Mutations in a nanobody designed against Trichuris major sperm protein

The starting design was a nanobody (VHH) modelled with its CDR3 loop lying along a strand of the target, the major sperm protein of Trichuris.

Target sequence: MAAQDEVKTQPDKRFSFNAPYSKDQVYAIRLTDDGPKPVMWTIQSTAPDRIKFSAENGYLPPTESTNVTVTLNPFEFKDGLNDRFNIEWINVPDDGPKAFDMEYMQKCDVIKKKVITIHYNL

Starting nanobody: QVKLQQSGGGLVQPGGSLRLSCAASESVTNVEQMGWYRQAPGNQRELVATIAGDGITNYADSVKGRFTISRDNAKNTVYLQMNNLEPGDTAVYYCNLELLVSDTEIDLYWGQGTQVTVSS

A model of the two together, with the target as the first chain:
């Protein structure tokens, strides 16, 4: 049985920003709970000084989606950046929280993680 | 099913040393990364050190030159050697294990935490 991905993302594997990098750029990443249980989720990047999210965490009932706005602030681009989005989540049991709860999530032994690579188009 | 069992830790004077251990309950083959994080009361959990599946290490600036991460594959164990400890190193230390389950999906496991207290 192959690994199952309860949180689906659009884009799936790679998120692209476009030159020039002298002004704010605004995009979105769409998160979908594709499993039978609610999820609580977080999103972070490896470049928090220049990449901002409209929400860094949330709670998704089964089959629901949310769009997270991604803002890239101006920065001095240089070649060789290796940035990523990290999306983490857990399935929430029936007797669990009904909203995002960081302390609950931190007590879980196993957390699912999805990595989306960031591509800077020239 | 993989469990991480931490050992080591305790109370030490400034300038002292401790070695933390974190053993996986079974052999693991798809290791993306192992690492150590720490959390002081009232603070967020912060990265201390990582060692990738290929052996490349990374350290937080605050611990460079004082801490060394290493791994013993035969024992499925990661270590954190902590030298020249300072009161600012006081925290609960957590190991983690990232197992690659598909080309973009990782299962992230955490140990139970161990207290390190540096106090004169």
């Amino acid at each position: 049985m192959a690994a199952q991905d309860e949180v689906k993302t659009q884009p799936d594997k790679r998120f692209s920003f476009n030159a020039p990098y002298s002004k704010d750029q605004v995009y979105a990443i769409r998160l979908t709970d594709d499993g039978p249980k609610p999820v609580m989720w977080t999103i972070q990047s490896t470049a928090p000084d220049r990449i901002k999210f409209s929400a860094e965490n949330g709670y998704l009932p089964p089959t629901e989606s949310t769009n997270v706005t991604v803002t890239l602030n101006p920065f001095e681009f240089k070649d060789g950046l290796n940035d990523r989005f990290n999306i983490e989540w857990i399935n929430v049991p029936d007797d669990g929280p009904k909203a995002f709860d960081m302390e609950y999530m931190q007590k879980c032994d196993v957390i699912k993680k999805k990595v989306i690579t960031i591509h800077y188009n020239l | 099913q993989v469990k991480l069992q931490q050992s080591g830790g305790g109370l030490v004077q400034p300038g002292g040393s401790l070695r933390l251990s974190c053993a996986a309950s079974e052999s693991v083959t798809n290791v993306e990364q192992m690492g150590w994080y720490r959390q002081a009361p009232g603070n967020q959990r912060e990265l201390v050190a990582t060692i990738a599946g290929d052996g490349i290490t990374n350290y937080a600036d605050s611990v460079k030159g004082r801490f060394t991460i290493s791994r013993d594959n035969a024992k499925n164990t990661v270590y954190l050697q902590m030298n020249n400890l300072e009161p600012g190193d006081t925290a609960v230390y957590y190991c983690n294990l990232e197992l690659l389950v598909s080309d973009t999906e990782i299962d992230l496991y955490w140990g139970q935490g161990t207290q390190v207290t540096v106090s004169s």

The structures and binding effects described here, however reasonable they look, were computed and not measured. Residues are numbered sequentially along each chain, not by an antibody scheme.

Binder residues Thr104, Ile106, Leu108 and Trp110 made backbone hydrogen bonds to target Val115, Lys113, Ile111 and Asp109, respectively, as in a pair of antiparallel strands. Around them, binder Glu98, Asp103 and Asp107 formed salt bridges with target Lys113, Lys13 and Lys112, while framework Lys3 paired with target Asp109. This design was the first template, meaning the best design so far, on which each trial was built and against which it was judged.

Trial 1 made D103N+L108H+Y109I. Binder Asp103 had paired with target Lys13, while Leu108 and Tyr109 rested on target Ile111 and Val110. Predicted affinity fell sharply, and the variant could not be placed reliably. Losing a charge pair and altering two nonpolar contacts may all have contributed, but their effects could not be separated.

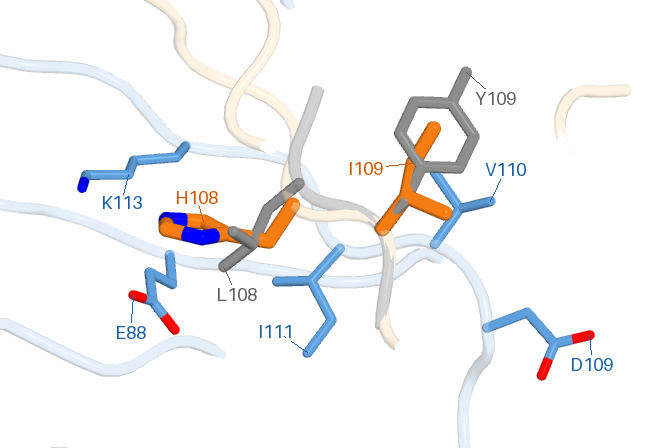
L108H+Y109I overlaid on the template's pose near target Val110 and Ile111, with old side chains gray, new ones orange and target residues blue. Dashes in these pictures mark polar contacts in a single prediction; the description keeps to bonds found in a majority of the models.

Trial 2, E105F, replaced a binder glutamate that lay against target Asp5. The mutation was computed to be favorable and joined the template. Phe105 packed against target Gln4, Trp89 and Lys114. It probably helped both by removing repulsion between two acids and by setting a ring against the target's tryptophan.

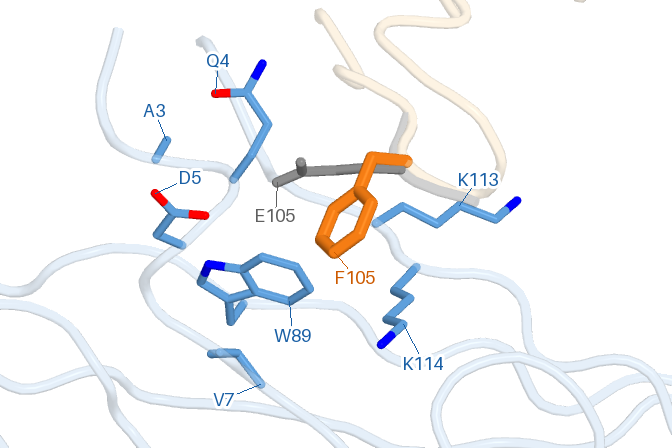
E105F with target Gln4, Asp5, Trp89 and Lys114.

In trial 3, Y109D changed the binder tyrosine resting on target Val110. By the model, this variant was far less likely to bind, and no dependable pose emerged. A short, charged side chain would cover valine poorly and might also be repelled by target Asp109.

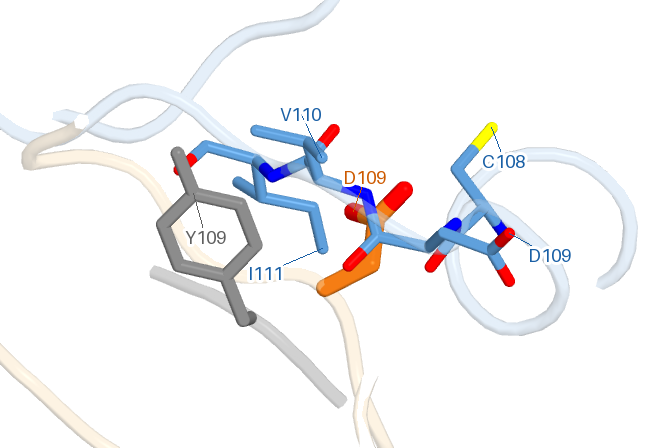
Y109D overlaid on the template's pose beside target Asp109 and Val110.

Trial 4 combined E98G+T104S+L108Y. Binder Glu98 had paired with target Lys113, Thr104 had touched target Lys13 and bonded to Val115, and Leu108 had lain on target Ile111. The set was computed to be strongly unfavorable, leaving the pose uncertain. The lost salt bridge and the bulk of tyrosine were both plausible causes, though neither was isolated.

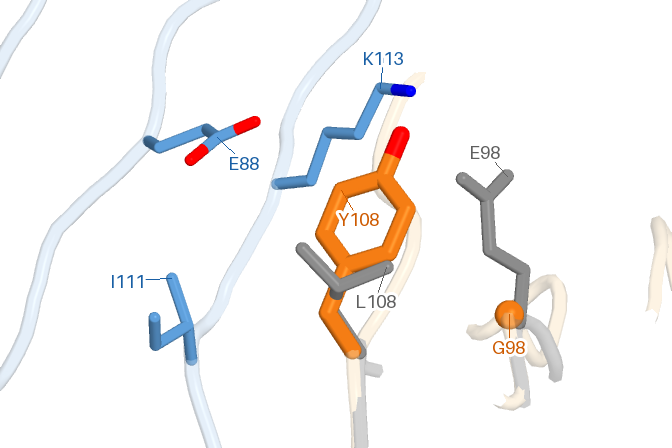
E98G+L108Y overlaid on the template's pose near target Glu88, Ile111 and Lys113.

Trial 5 introduced I106T where the binder's isoleucine met target Lys113 through both backbone and side chain. Predicted affinity dropped steeply. Threonine keeps the branched shape but adds a hydroxyl, which may have been ill suited to the lysine's hydrocarbon stem, although there was no trustworthy pose to confirm this.

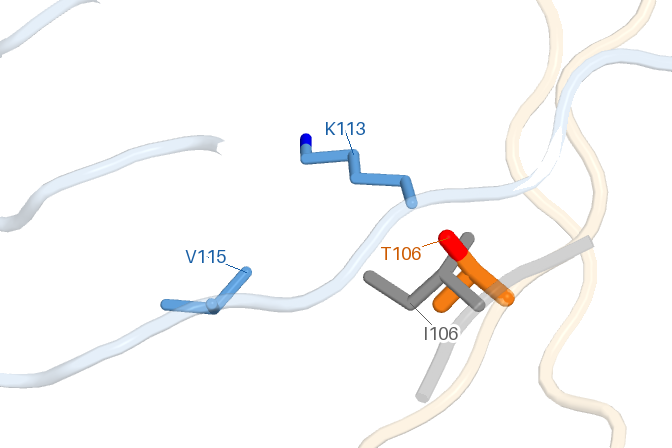
I106T with target Lys113 and Val115.

Trial 6, D103A, shortened the binder residue that formed a salt bridge with target Lys13. The model made binding much less likely and gave no reliable placement. As the only mutation, it suggested that this charge pair helped anchor the loop.

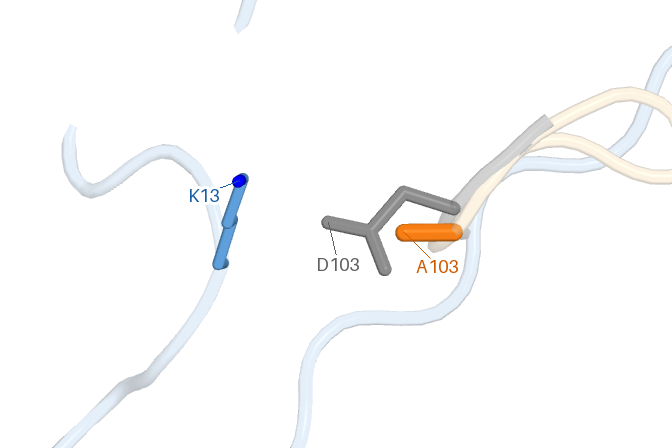
D103A with target Lys13.

Trial 7 tested Y109E at the binder tyrosine covering target Val110. It was computed to be highly unfavorable, and the binding geometry was unresolved. Glutamate's extra length did not rescue the acid, consistent with negative charge being unwelcome near target Asp109.

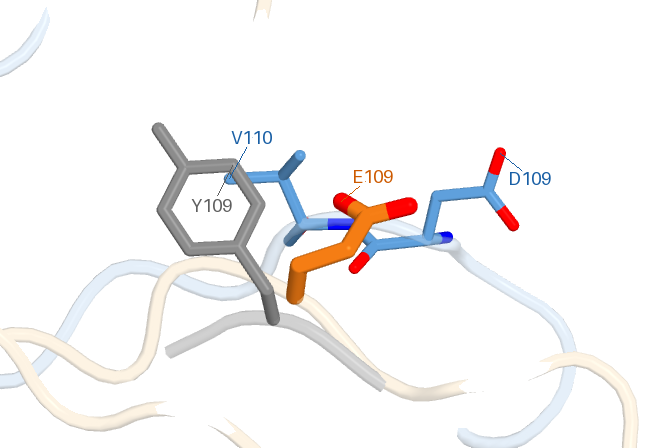
Y109E overlaid on the template's pose beside target Asp109 and Val110.

In trial 8, D107N put an amide in place of the binder acid paired with target Lys112. Predicted affinity fell a long way, with no credible pose. Asparagine presumably gave up the charge attraction and offered little in exchange.

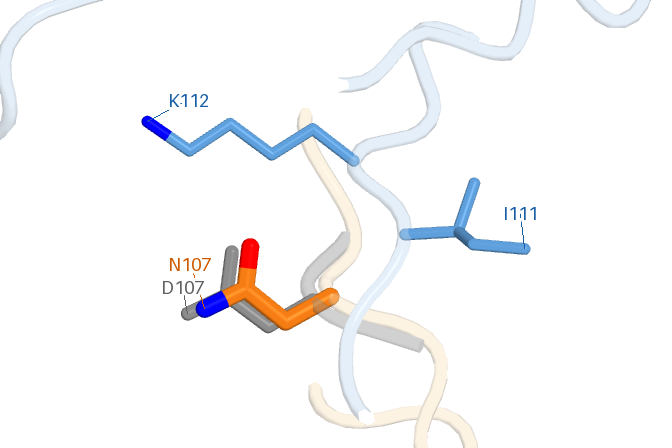
D107N with target Ile111 and Lys112.

Trial 9 made F105P+I106K+D107S. Binder Phe105 had contacted target Gln4, Trp89 and Lys114, while Ile106 and Asp107 engaged target Lys113 and Lys112. The variant was far less likely to bind, by the model, and could not be positioned with confidence. Proline may have distorted the strand, and the new lysine would have faced a lysine-rich surface, but no single mutation could be blamed.

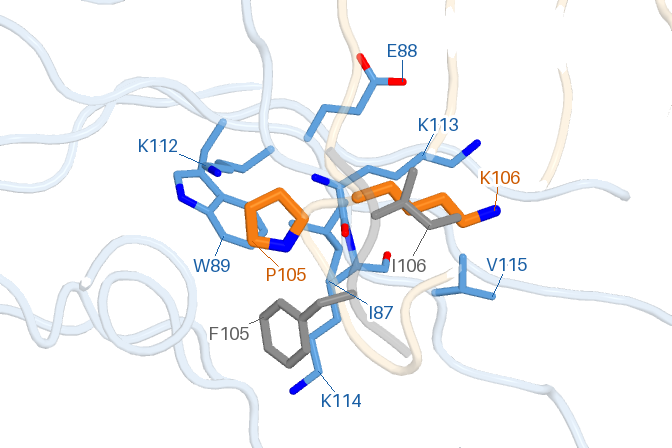
F105P+I106K overlaid on the template's pose near target Trp89, Lys112, Lys113 and Lys114.

Trial 10, D107L, again replaced the binder's partner for target Lys112. Predicted affinity rose greatly, and the mutation was carried forward. Leu107 settled against target Ala3, while binder Phe105 gained target Ala3 and Lys112 and left Lys114. The two side chains appeared to form a shared nonpolar patch. That would explain why leucine could more than repay the lost salt bridge when the similarly sized but polar asparagine could not.

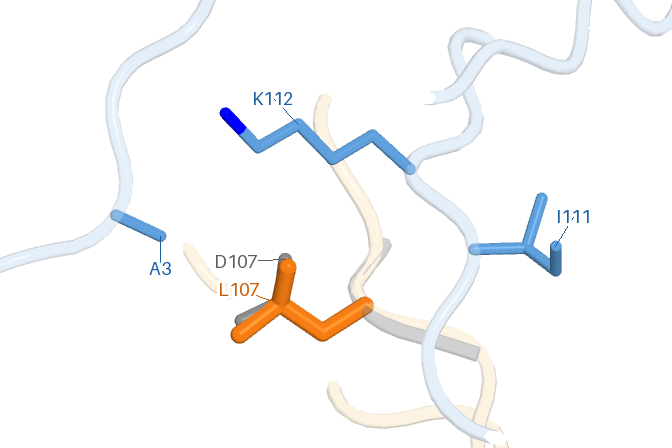
D107L with target Ala3, Ile111 and Lys112.

Trial 11 made L108I at the binder residue that lay on target Ile111 and bonded to its backbone. This was computed to be favorable and became the template. Ile108 kept both interactions and also reached target Lys113. The added packing, and perhaps the preference of beta-branched residues for strands, could account for the gain.

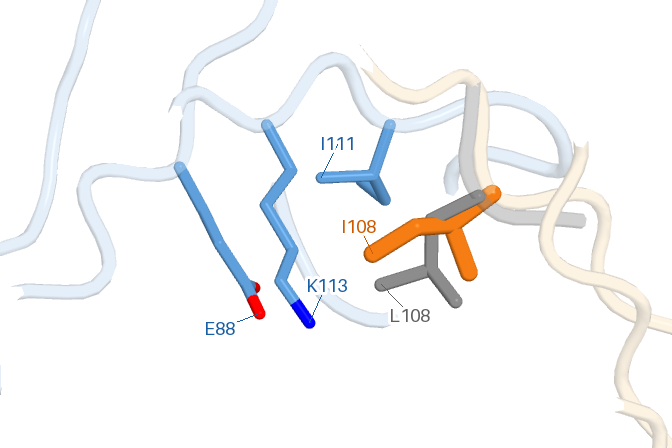
L108I with target Glu88, Ile111 and Lys113.

Trial 12 combined M34W+L100I+Y109I. Binder Met34, in CDR1, and Leu100 had no consistent contact with the target, whereas Tyr109 lay on target Val110. By the model, binding became more likely, and all three mutations entered the template. Trp34 and Ile100 still made no lasting contact, Ile109 only grazed target Asp109, and binder Gln1 now rested on target Val110. These contacts did not clearly explain the gain. Y109I, also present in trial 1, was at least tolerated in this setting.

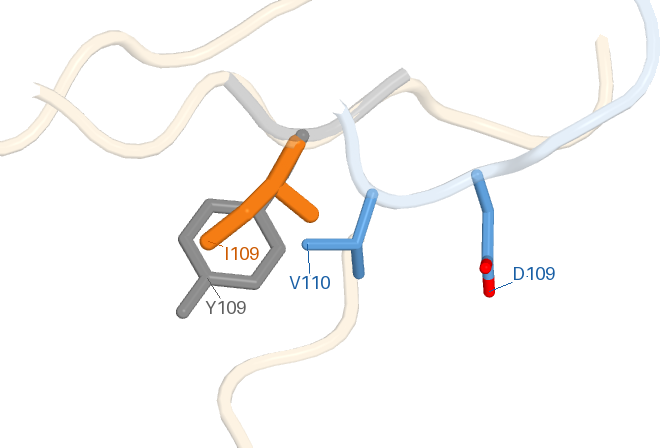
Y109I with target Asp109 and Val110.

Trial 13 made D103Y+F105Y+I109H. Binder Asp103 had paired with target Lys13, Phe105 by now touched target Ala3, Gln4, Asp5, Trp89 and Lys112, and Ile109 brushed target Asp109. Predicted affinity fell heavily. Tyr103 lay against target Lys13 without a salt bridge, and His109 displaced binder Gln1 from target Val110. Tyr105 stayed on target Trp89 and hydrogen bonded to Asp5 and Lys114, but both it and binder Leu107 lost target Ala3. The new hydrogen bonds apparently could not make up for the missing charge pair and disrupted patch.

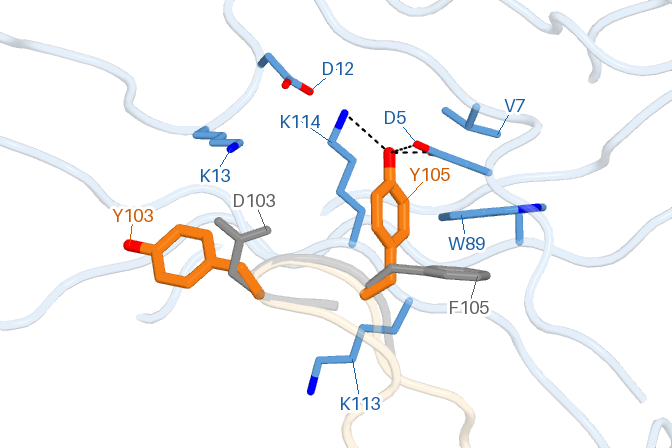
D103Y+F105Y with target Asp5, Lys13, Trp89 and Lys114.

Trial 14, E98Q+T104Q+F105R, changed the binder's acid at target Lys113, its threonine at Lys13 and Val115, and its ring at Trp89. The combination was computed to be unfavorable. Gln98 scarcely reached target Lys113, while Gln104 kept the threonine's contacts and added a hydrogen bond to the target's Val115 backbone. Arg105 formed a salt bridge with target Asp5 but lacked the packing on Trp89 and Ala3, and binder Leu107 shifted from target Ala3 to Val110. Again, the polar gains seemed to be outweighed by what was lost.

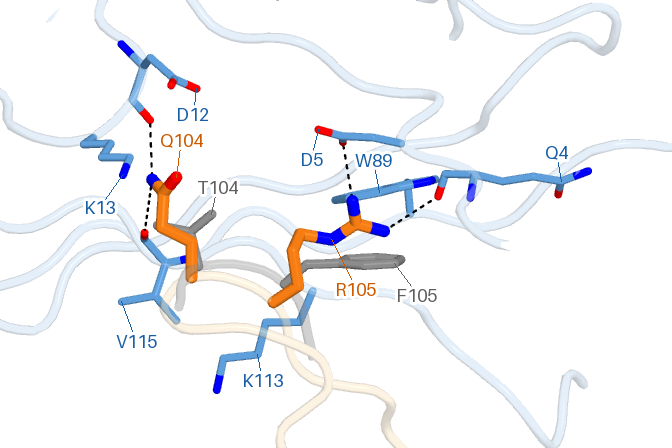
T104Q+F105R with target Asp5, Lys13, Trp89 and Val115.

In trial 15, I106G removed the binder side chain lying along target Lys113. Predicted affinity was essentially unchanged, and the template was retained. Gly106 kept the backbone hydrogen bond, binder Leu107 gained target Lys112, and binder Ile108 lost its packing on target Ile111. The side chain thus looked dispensable here, so the earlier penalty for threonine may have reflected its polarity or a less forgiving template.

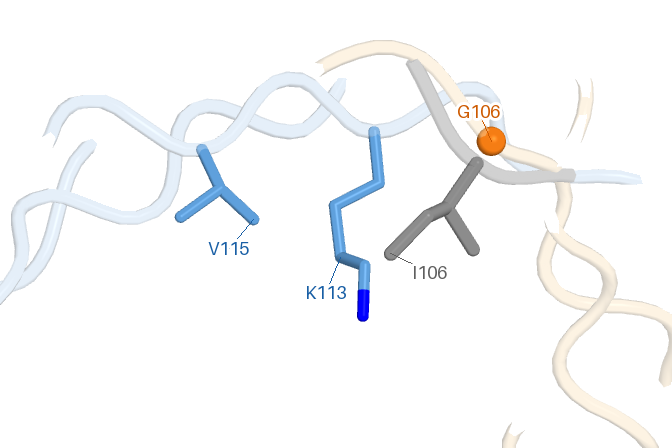
I106G with target Lys113 and Val115.

Trial 16 made I106G+L107I+I109R, at binder residues that had touched target Lys113, Ala3 and, faintly, Asp109. The model rated this variant less likely to bind. Gly106 held its backbone bond, Ile107 contacted target Ala3 and Lys112, and Arg109 lay on target Val110. Binder Gln1 and Trp110 lost their packing on target Val110 and Asp109. Since I106G alone had been neutral, the cost probably came from the other mutations or from the combination.

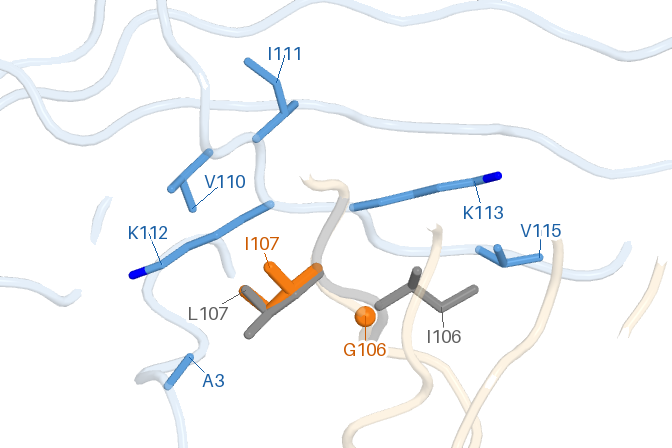
I106G+L107I with target Ala3, Lys112 and Lys113.

The best design overall was that of trial 12, carrying M34W+L100I+E105F+D107L+L108I+Y109I. Its predicted affinity was far above that of the start, and its interface was modelled with confidence.

Final nanobody: QVKLQQSGGGLVQPGGSLRLSCAASESVTNVEQWGWYRQAPGNQRELVATIAGDGITNYADSVKGRFTISRDNAKNTVYLQMNNLEPGDTAVYYCNLELIVSDTFILIIWGQGTQVTVSS

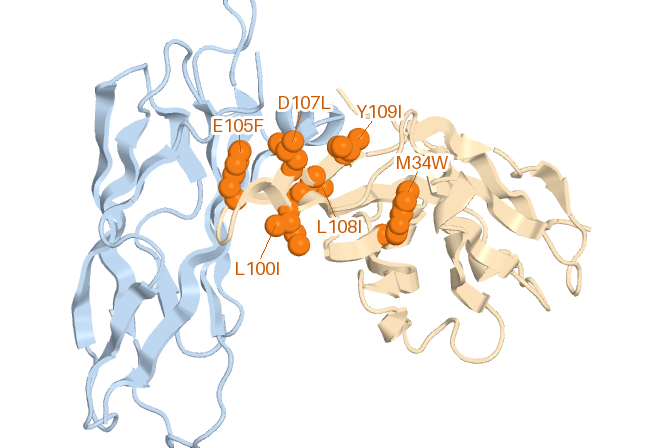
The final complex, with the target pale blue, the binder pale orange and side chains that differ from the start as orange spheres.

Against this target, the predictions favor a binder whose positions 104, 106, 108 and 110 pair through the backbone with the target stretch from Asp109 to Val115. They favor nonpolar side chains along that pairing: Phe105 on target Trp89, Leu107 joining it at target Ala3, and Ile108 across target Ile111 and Lys113. Binder Asp103 appears worth keeping for target Lys13, as does Glu98 for target Lys113, though Glu98 was never changed alone. Binder position 106 accepted glycine in the best template, but not threonine in an earlier one. The predictions argue against acids at binder positions 105 and 109, against asparagine at 107 and, with less certainty, against trading the nonpolar patch for extra hydrogen bonds or a new salt bridge.